Biochemist: Which surface does this nanobody cover on its target, a DUF3343 domain-containing protein from a Clostridia bacterium?

Target: MGERVCLILTFYSSHFAIKLESVCQANDIPGKLIPVPRSISSSCGIALQAEVRDQEIIEQMAKEKGIEIEQVIAYKIEERKSILRSFFSGKSEK

Starting binder: QVQLVESGGGLVQVGGSLRLSCVVSGSVSNLLYYGWYRQAPGKRREMVADITRGGSARYAGSVKGRFTISRDNAKKTSYLQMNNVKPEDTGVYYCRLLADNPYWGQGTQVTVSS

In silico complex, binder last:
Amino acid sequence: MGERVCLILTFYSSHFAIKLESVCQANDIPGKLIPVPRSISSSCGIALQAEVRDQEIIEQMAKEKGIEIEQVIAYKIEERKSILRSFFSGKSEK
Amino acid sequence: QVQLVESGGGLVQVGGSLRLSCVVSGSVSNLLYYGWYRQAPGKRREMVADITRGGSARYAGSVKGRFTISRDNAKKTSYLQMNNVKPEDTGVYYCRLLADNPYWGQGTQVTVSS
């Protein structure tokens, strides 16, 4: 049993989240919409869950498509109910 | 213009090995991901593997442990090492580059014979 870390992206509105999920799907980059985890403060209630390894390509695709990202968070998913909130917290560029 | 040229396909016996290559030519920037996909007759094209700029690889479950993707950034080239091939690996293999745009190669045939 090990620690798992995923990428959580938050948005200023839900249509940005939906659009980026669609862009990811079109390019075979894993990503799905989830309710924003309770430990994360965000402007809207929908986040994109993705793999940490894909951060660079997701941020680039968002930039190319004019999709504004609020936060990009490395989020620890604890299998034993301990959660490490953030490895590389920050605001997206706009 | 930007071209992706696959090579290394052909006939291989079950349990054998092949190495596919994909060379990118032309003016292109931000070569972020190389990917290898395959398509068998009558089936949808499926992702086999991809690799990030930093070398992190991801594989379809059906090839994990048998195939290895790699890249040589200086040569703008990606490789797919196919070991212990199975009949279900037969198909046309396509290189995909995610860069300033998505780009696709023309494909190379791999046929696994028993």
């Amino acid at each position: 049993m090990g620690e798992r870390v995923c990428l959580i992206l938050t948005f200023y509105s839900s249509h940005f989240a939906i659009k980026l999920e669609s862009v990811c799907q079109a390019n075979d980059i894993p990503g799905k919409l989830i309710p924003v985890p309770r430990s994360i403060s965000s402007s809207c209630g929908i986040a994109l869950q993705a793999e940490v390894r894909d951060q660079e390509i997701i941020e680039q695709m968002a930039k190319e498509k004019g999709i504004e990202i609020e936060q990009v968070i490395a989020y620890k998913i604890e299998e034993r109910k301990s959660i490490l909130r953030s490895f590389f917290s920050g605001k997206s560029e706009k | 213009q930007v071209q992706l040229v696959e090579s290394g396909g052909g006939l291989v016996q079950v349990g054998g090995s092949l190495r596919l290559s994909c060379v990118v030519s032309g003016s292109v920037s931000n070569l972020l991901y190389y990917g290898w996909y395959r398509q068998a007759p009558g089936k949808r094209r499926e992702m086999v593997a991809d690799i990030t700029r930093g070398g992190s690889a991801r594989y379809a479950g059906s090839v994990k442990g048998r195939f290895t993707i790699s890249r040589d950034n200086a040569k703008k080239t990606s490789y797919l090492q196919m070991n212990n091939v199975k009949p279900e690996d037969t198909g046309v293999y396509y290189c995909r580059l995610l860069a300033d745009n998505p780009y696709w190669g023309q494909g190379t045939q791999v046929t696994v014979s028993s």

Structural biologist: Mostly a helical face, plus neighbouring loops. All structures and binding effects here are computed, not measured. Numbering is sequential along each chain, without an antibody scheme.

Binder Leu32, Tyr33 and Leu98 surround target Ile57. Binder Tyr37 and Arg96 engage target Asp28. Salt bridges also join binder Asp50 to target Arg53, the binder's own Arg53 to target Glu56, and binder Arg58 to target Glu51 and Asp54.

Biochemist: Would N30S+Y34F+A99S make the binder better?

Structural biologist: Probably, yes, and it becomes the running best. Binder position 30 stops grazing target Gln60, position 99 brushes Gln60 instead of Glu64, and position 34 still has no lasting contact. Binder Asp100 now rests against target Glu64, which may help, but no single swap can take the credit.

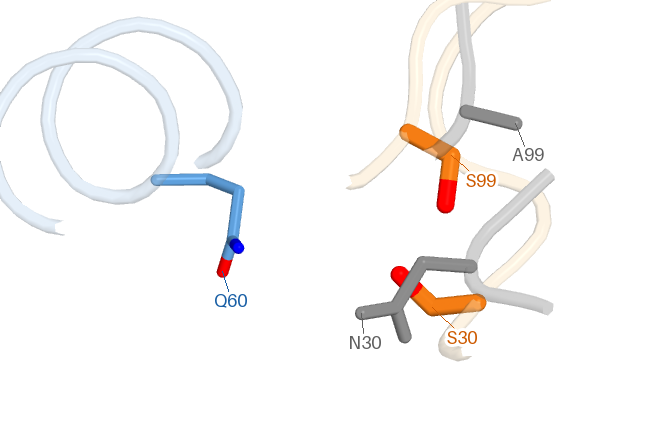
A99S and N30S near target Gln60, with old side chains gray, new ones orange and target residues blue. Here and below, any dashes link polar atoms that lie close in one sampled model; the discussion ignores those that don't recur across predictions.

Biochemist: Any predicted binding penalty from T52H+R53G+R58K?

Structural biologist: Yes, a large predicted penalty. Binder Thr52 leans on target Arg53, while the two replaced arginines pair with target Glu56, Glu51 and Asp54. Disrupting that CDR2 charge network is a plausible cause, though the variant has no reliable pose to inspect.

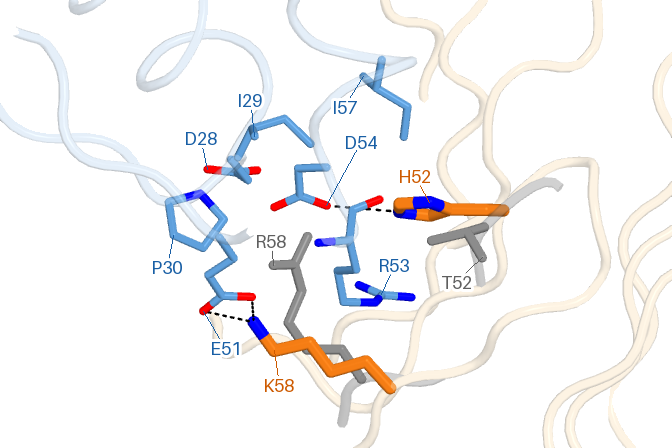
R58K and T52H with target Pro30, Glu51, Arg53 and Asp54.

Biochemist: Relative to the running best, would L32V+R53G+R96W be expected to raise or lower binding?

Structural biologist: It is predicted to lower it sharply. No convincing complex emerges. Valine shortens the side chain lying on the target helix, and glycine and tryptophan cannot replace the salt bridges to target Glu56 and Asp28. Any of these could matter.

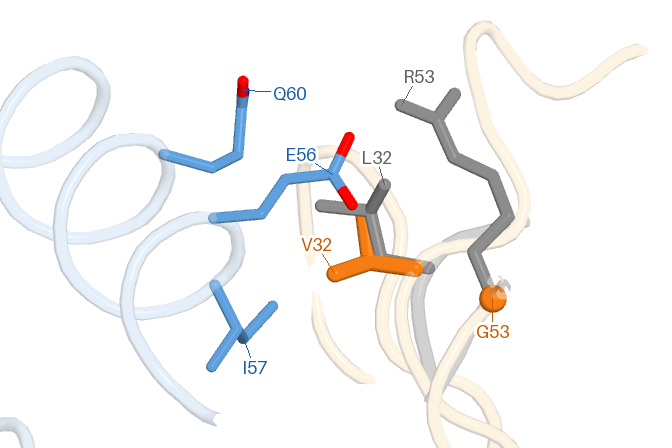
L32V and R53G overlaid on the earlier pose, beside target Glu56, Ile57 and Gln60.

Biochemist: Would T52I alone improve things?

Structural biologist: Probably not; it looks worse. Both side chains sit against target Arg53, so the contacts don't explain it. Perhaps the smaller, polar threonine better suits these charged surroundings.

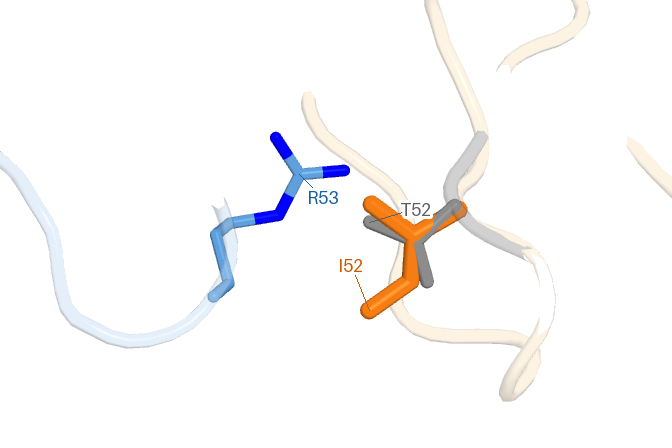
T52I beside target Arg53.

Biochemist: Does D50W carry a penalty?

Structural biologist: Yes, a heavy one is predicted, and the binder's placement becomes uncertain. Binder Asp50 pairs with target Arg53. Tryptophan removes the charge and adds bulk, and either could be responsible.

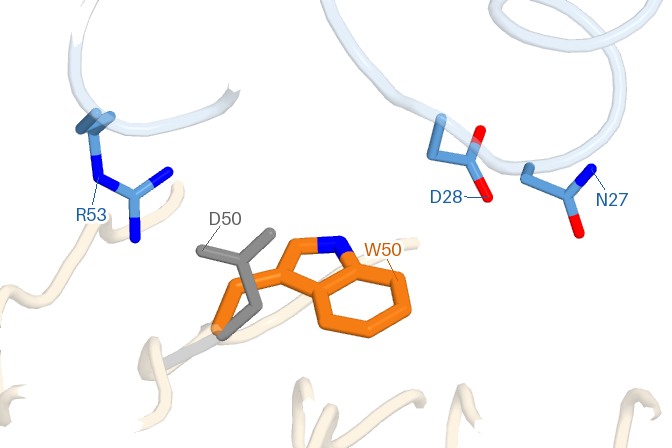
D50W overlaid on the earlier pose, with target Asn27, Asp28 and Arg53.

Biochemist: Is L32F+R53H+L98K predicted to raise or lower binding?

Structural biologist: A large drop is expected. Binder position 32 leaves the helix, and position 53 loses its salt bridge to target Glu56. Binder Lys98 trades leucine's packing for hydrogen bonds to the backbone of target Asn27 and Asp28, while binder Arg96 loses its backbone bond there. Binder Leu31 picks up helix contacts, apparently without compensating.

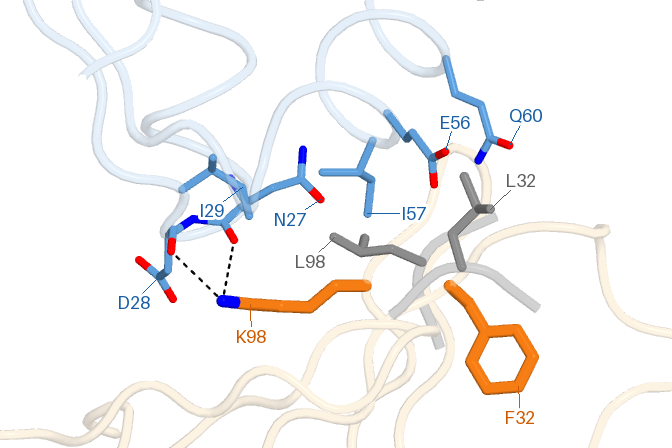
L98K and L32F with target Asn27, Asp28, Glu56 and Ile57.

Biochemist: Would D100G make a better binder?

Structural biologist: Probably, yes, so it is carried forward. Binder Asp100 sits against target Glu64, whereas glycine only skims target Ile57, Gln60, Met61 and Glu64. The gain may come from removing a negative charge beside another, or from a more flexible CDR3 backbone.

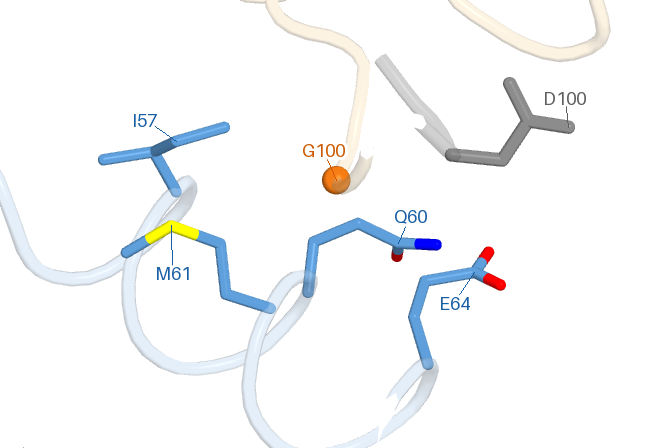
D100G with target Ile57, Gln60, Met61 and Glu64.

Biochemist: Any cost to L32H+R58A+S99A?

Structural biologist: Yes, a steep predicted cost, with no trustworthy pose. Binder Ser99 has only faint contacts to lose. Likelier causes are a polar ring replacing binder Leu32 and the removal of binder Arg58, which lies against target Pro30 and bridges Glu51 and Asp54.

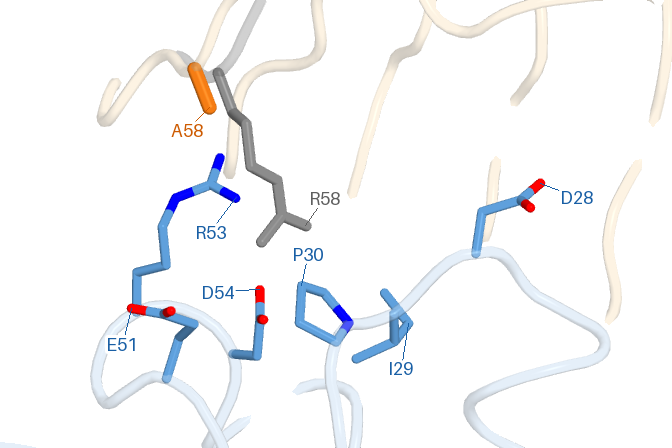
R58A with target Pro30, Glu51, Arg53 and Asp54.

Biochemist: Which way would L32N+T52E+S99L be expected to move binding?

Structural biologist: Far down, according to the prediction. The new contacts are unknown because the variant cannot be placed reliably. Asparagine may be a poor substitute for binder Leu32 against target Ile57, but this trial cannot separate that from the swaps at the lightly touching positions 52 and 99.

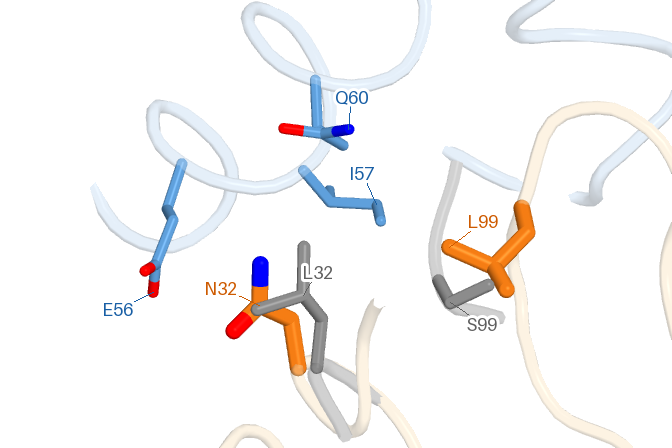
S99L and L32N overlaid on the earlier pose, near target Glu56, Ile57 and Gln60.

Biochemist: Would L32I+A57S+L98I be an improvement?

Structural biologist: Probably not; it looks much worse. Binder positions 32 and 57 keep their partners, while Ile98 loses leucine's contact with target Ile57. New polar contacts from binder Ser30 and Arg96 don't rescue it. Isoleucine branches closer to the backbone than leucine, so shape may matter, though the contacts hardly explain so large a drop.

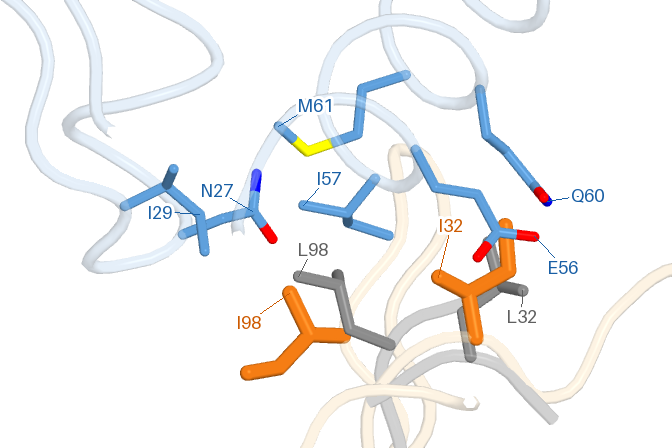
L98I and L32I with target Asn27, Ile29, Ile57 and Gln60.

Biochemist: Is there a penalty for Y33R+R53I+R96M?

Structural biologist: Yes, a severe one is expected, and no dependable pose remains. The swaps remove binder Tyr33 from target Ile29, Asp54 and Ile57, along with the arginines holding target Glu56 and the Asn27 backbone. Disturbing all those areas together may be too much.

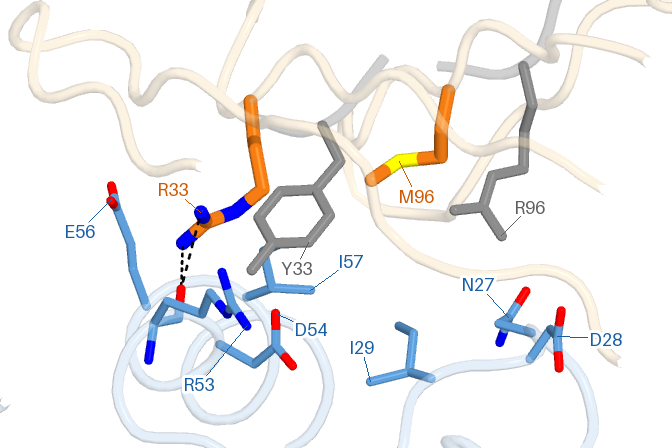
Y33R and R96M with target Asn27, Ile29, Asp54 and Ile57.

Biochemist: Would L32Y+R53Y+P102T be expected to raise or lower binding?

Structural biologist: It is predicted to lower it greatly. Neither tyrosine holds a steady contact, so leucine's helix packing and the salt bridge to target Glu56 disappear, which probably explains the drop. Binder Leu31 now meets that glutamate, and Thr102 grazes target Asn27 just as proline does.

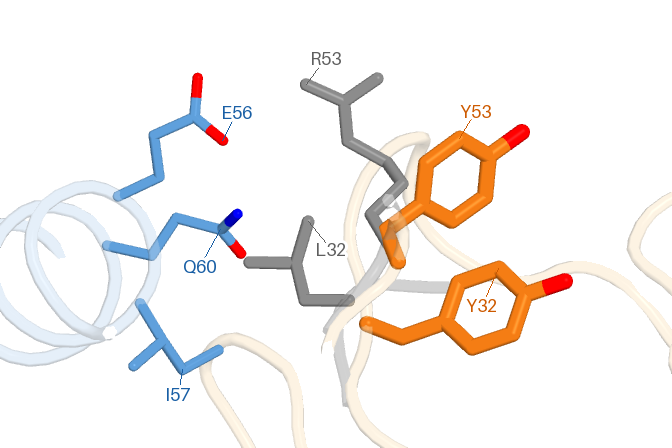
L32Y and R53Y with target Glu56, Ile57 and Gln60.

Biochemist: Would L98Q make the binder better?

Structural biologist: Probably not; it looks worse. Binder Leu98 nestles against target Asn27, Ile29 and Ile57. Glutamine hydrogen-bonds to Asn27 and reaches Ile57 and Met61, but loses Ile29. I infer that a hydrogen bond doesn't repay the lost nonpolar fit.

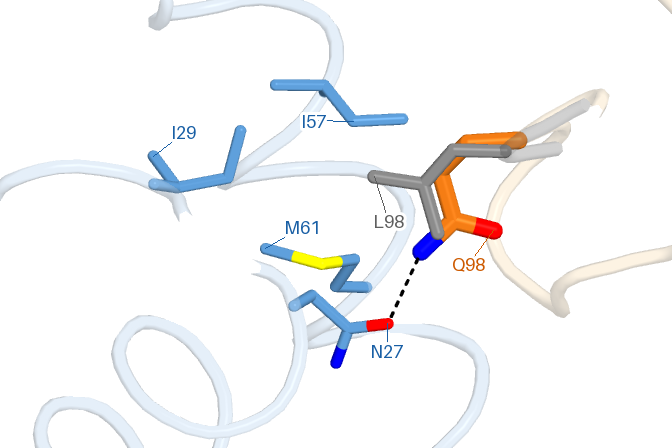
L98Q with target Asn27, Ile29, Ile57 and Met61.

Biochemist: Any expected binding penalty from Y33L+I51V+S99I?

Structural biologist: None; it's a predicted bonus, and this becomes the running best. Binder Leu33 keeps only target Ile57, giving up tyrosine's other packing and its hydrogen bonds to target Asp54 and the Arg53 backbone. Binder positions 51 and 99 still make only glancing contact. Meanwhile, binder Thr52 settles against target Arg53, and binder Asn101 gains a hydrogen bond to target Lys65. The loops may seat better, but the responsible swap is unclear.

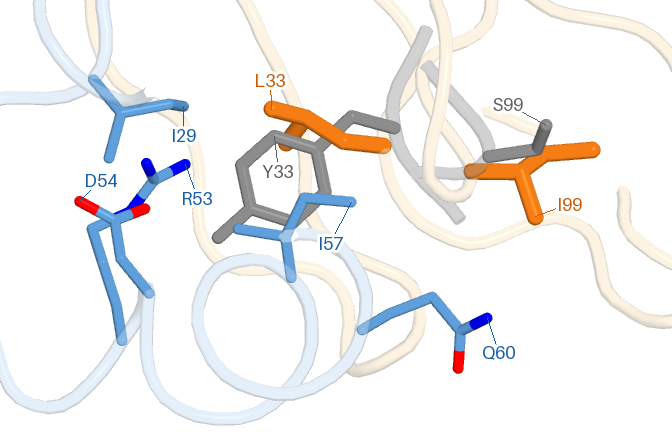
Y33L and S99I with target Ile29, Asp54, Ile57 and Gln60.

Biochemist: Relative to that design, is G100S predicted to raise or lower binding?

Structural biologist: Neither; predicted binding is about the same, so glycine stays. Serine fits more closely against target Gln60 and Glu64, but binder Asn101 loses its packing and hydrogen bond with Glu64. The effects may cancel.

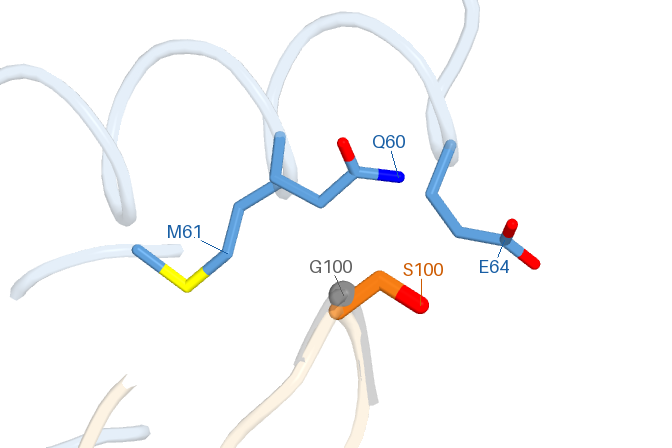
G100S with target Gln60, Met61 and Glu64.

Biochemist: Would V51D+A57Y+I99V help?

Structural biologist: Probably not; it looks worse. The swapped positions keep their faint contacts, which explain little. Binder Asn101 does lose its hydrogen bond to target Lys65, and aspartate may be unwelcome at position 51, which usually faces a nanobody's core.

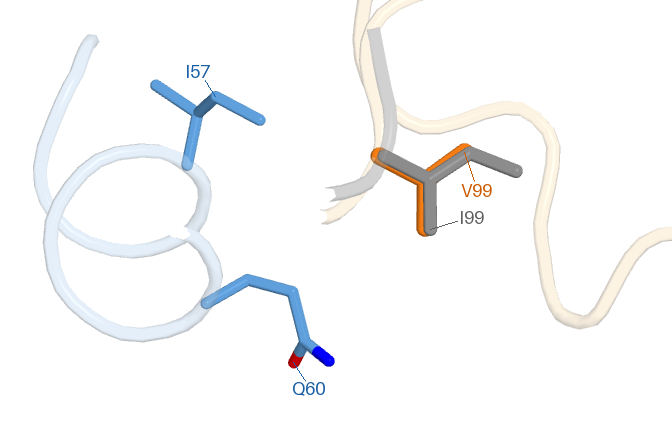
I99V near target Ile57 and Gln60.

Biochemist: Which design is best overall?

Structural biologist: The one carrying N30S+Y33L+Y34F+I51V+A99I+D100G. It is predicted to be far better than the start, with a confidently modelled interface.

Final binder: QVQLVESGGGLVQVGGSLRLSCVVSGSVSSLLLFGWYRQAPGKRREMVADVTRGGSARYAGSVKGRFTISRDNAKKTSYLQMNNVKPEDTGVYYCRLLIGNPYWGQGTQVTVSS

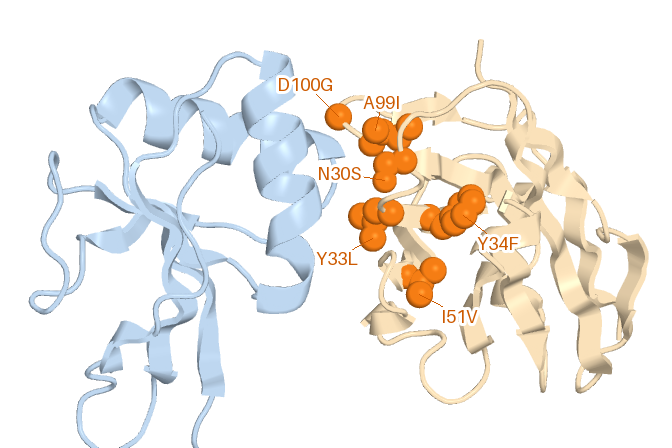
The final complex, with the target pale blue, the binder pale orange and side chains that differ from the start as orange spheres.

Biochemist: So what does this target want from a binder?

Structural biologist: The predictions favor nonpolar packing around target Ile57, supplied by leucines at binder positions 32, 33 and 98. Around that, they favor complementary charges: binder Asp50 for target Arg53, binder Arg53 for target Glu56, and binder Arg58 for target Glu51 and Asp54. Binder Thr52 and Ser56 also meet target Arg53.

At the edges, binder Tyr37 and Arg96 hydrogen-bond to target Asp28 and Asn27, and binder Asn101 to target Glu64 and Lys65. Binder position 100 is predicted to do best small and uncharged.

The predictions argue against tryptophan at binder position 50, isoleucine at 52, glutamine at 98 and aspartate at 100. They also favor keeping binder Leu32, Arg53, Arg58 and Arg96, although that evidence comes only from combined swaps.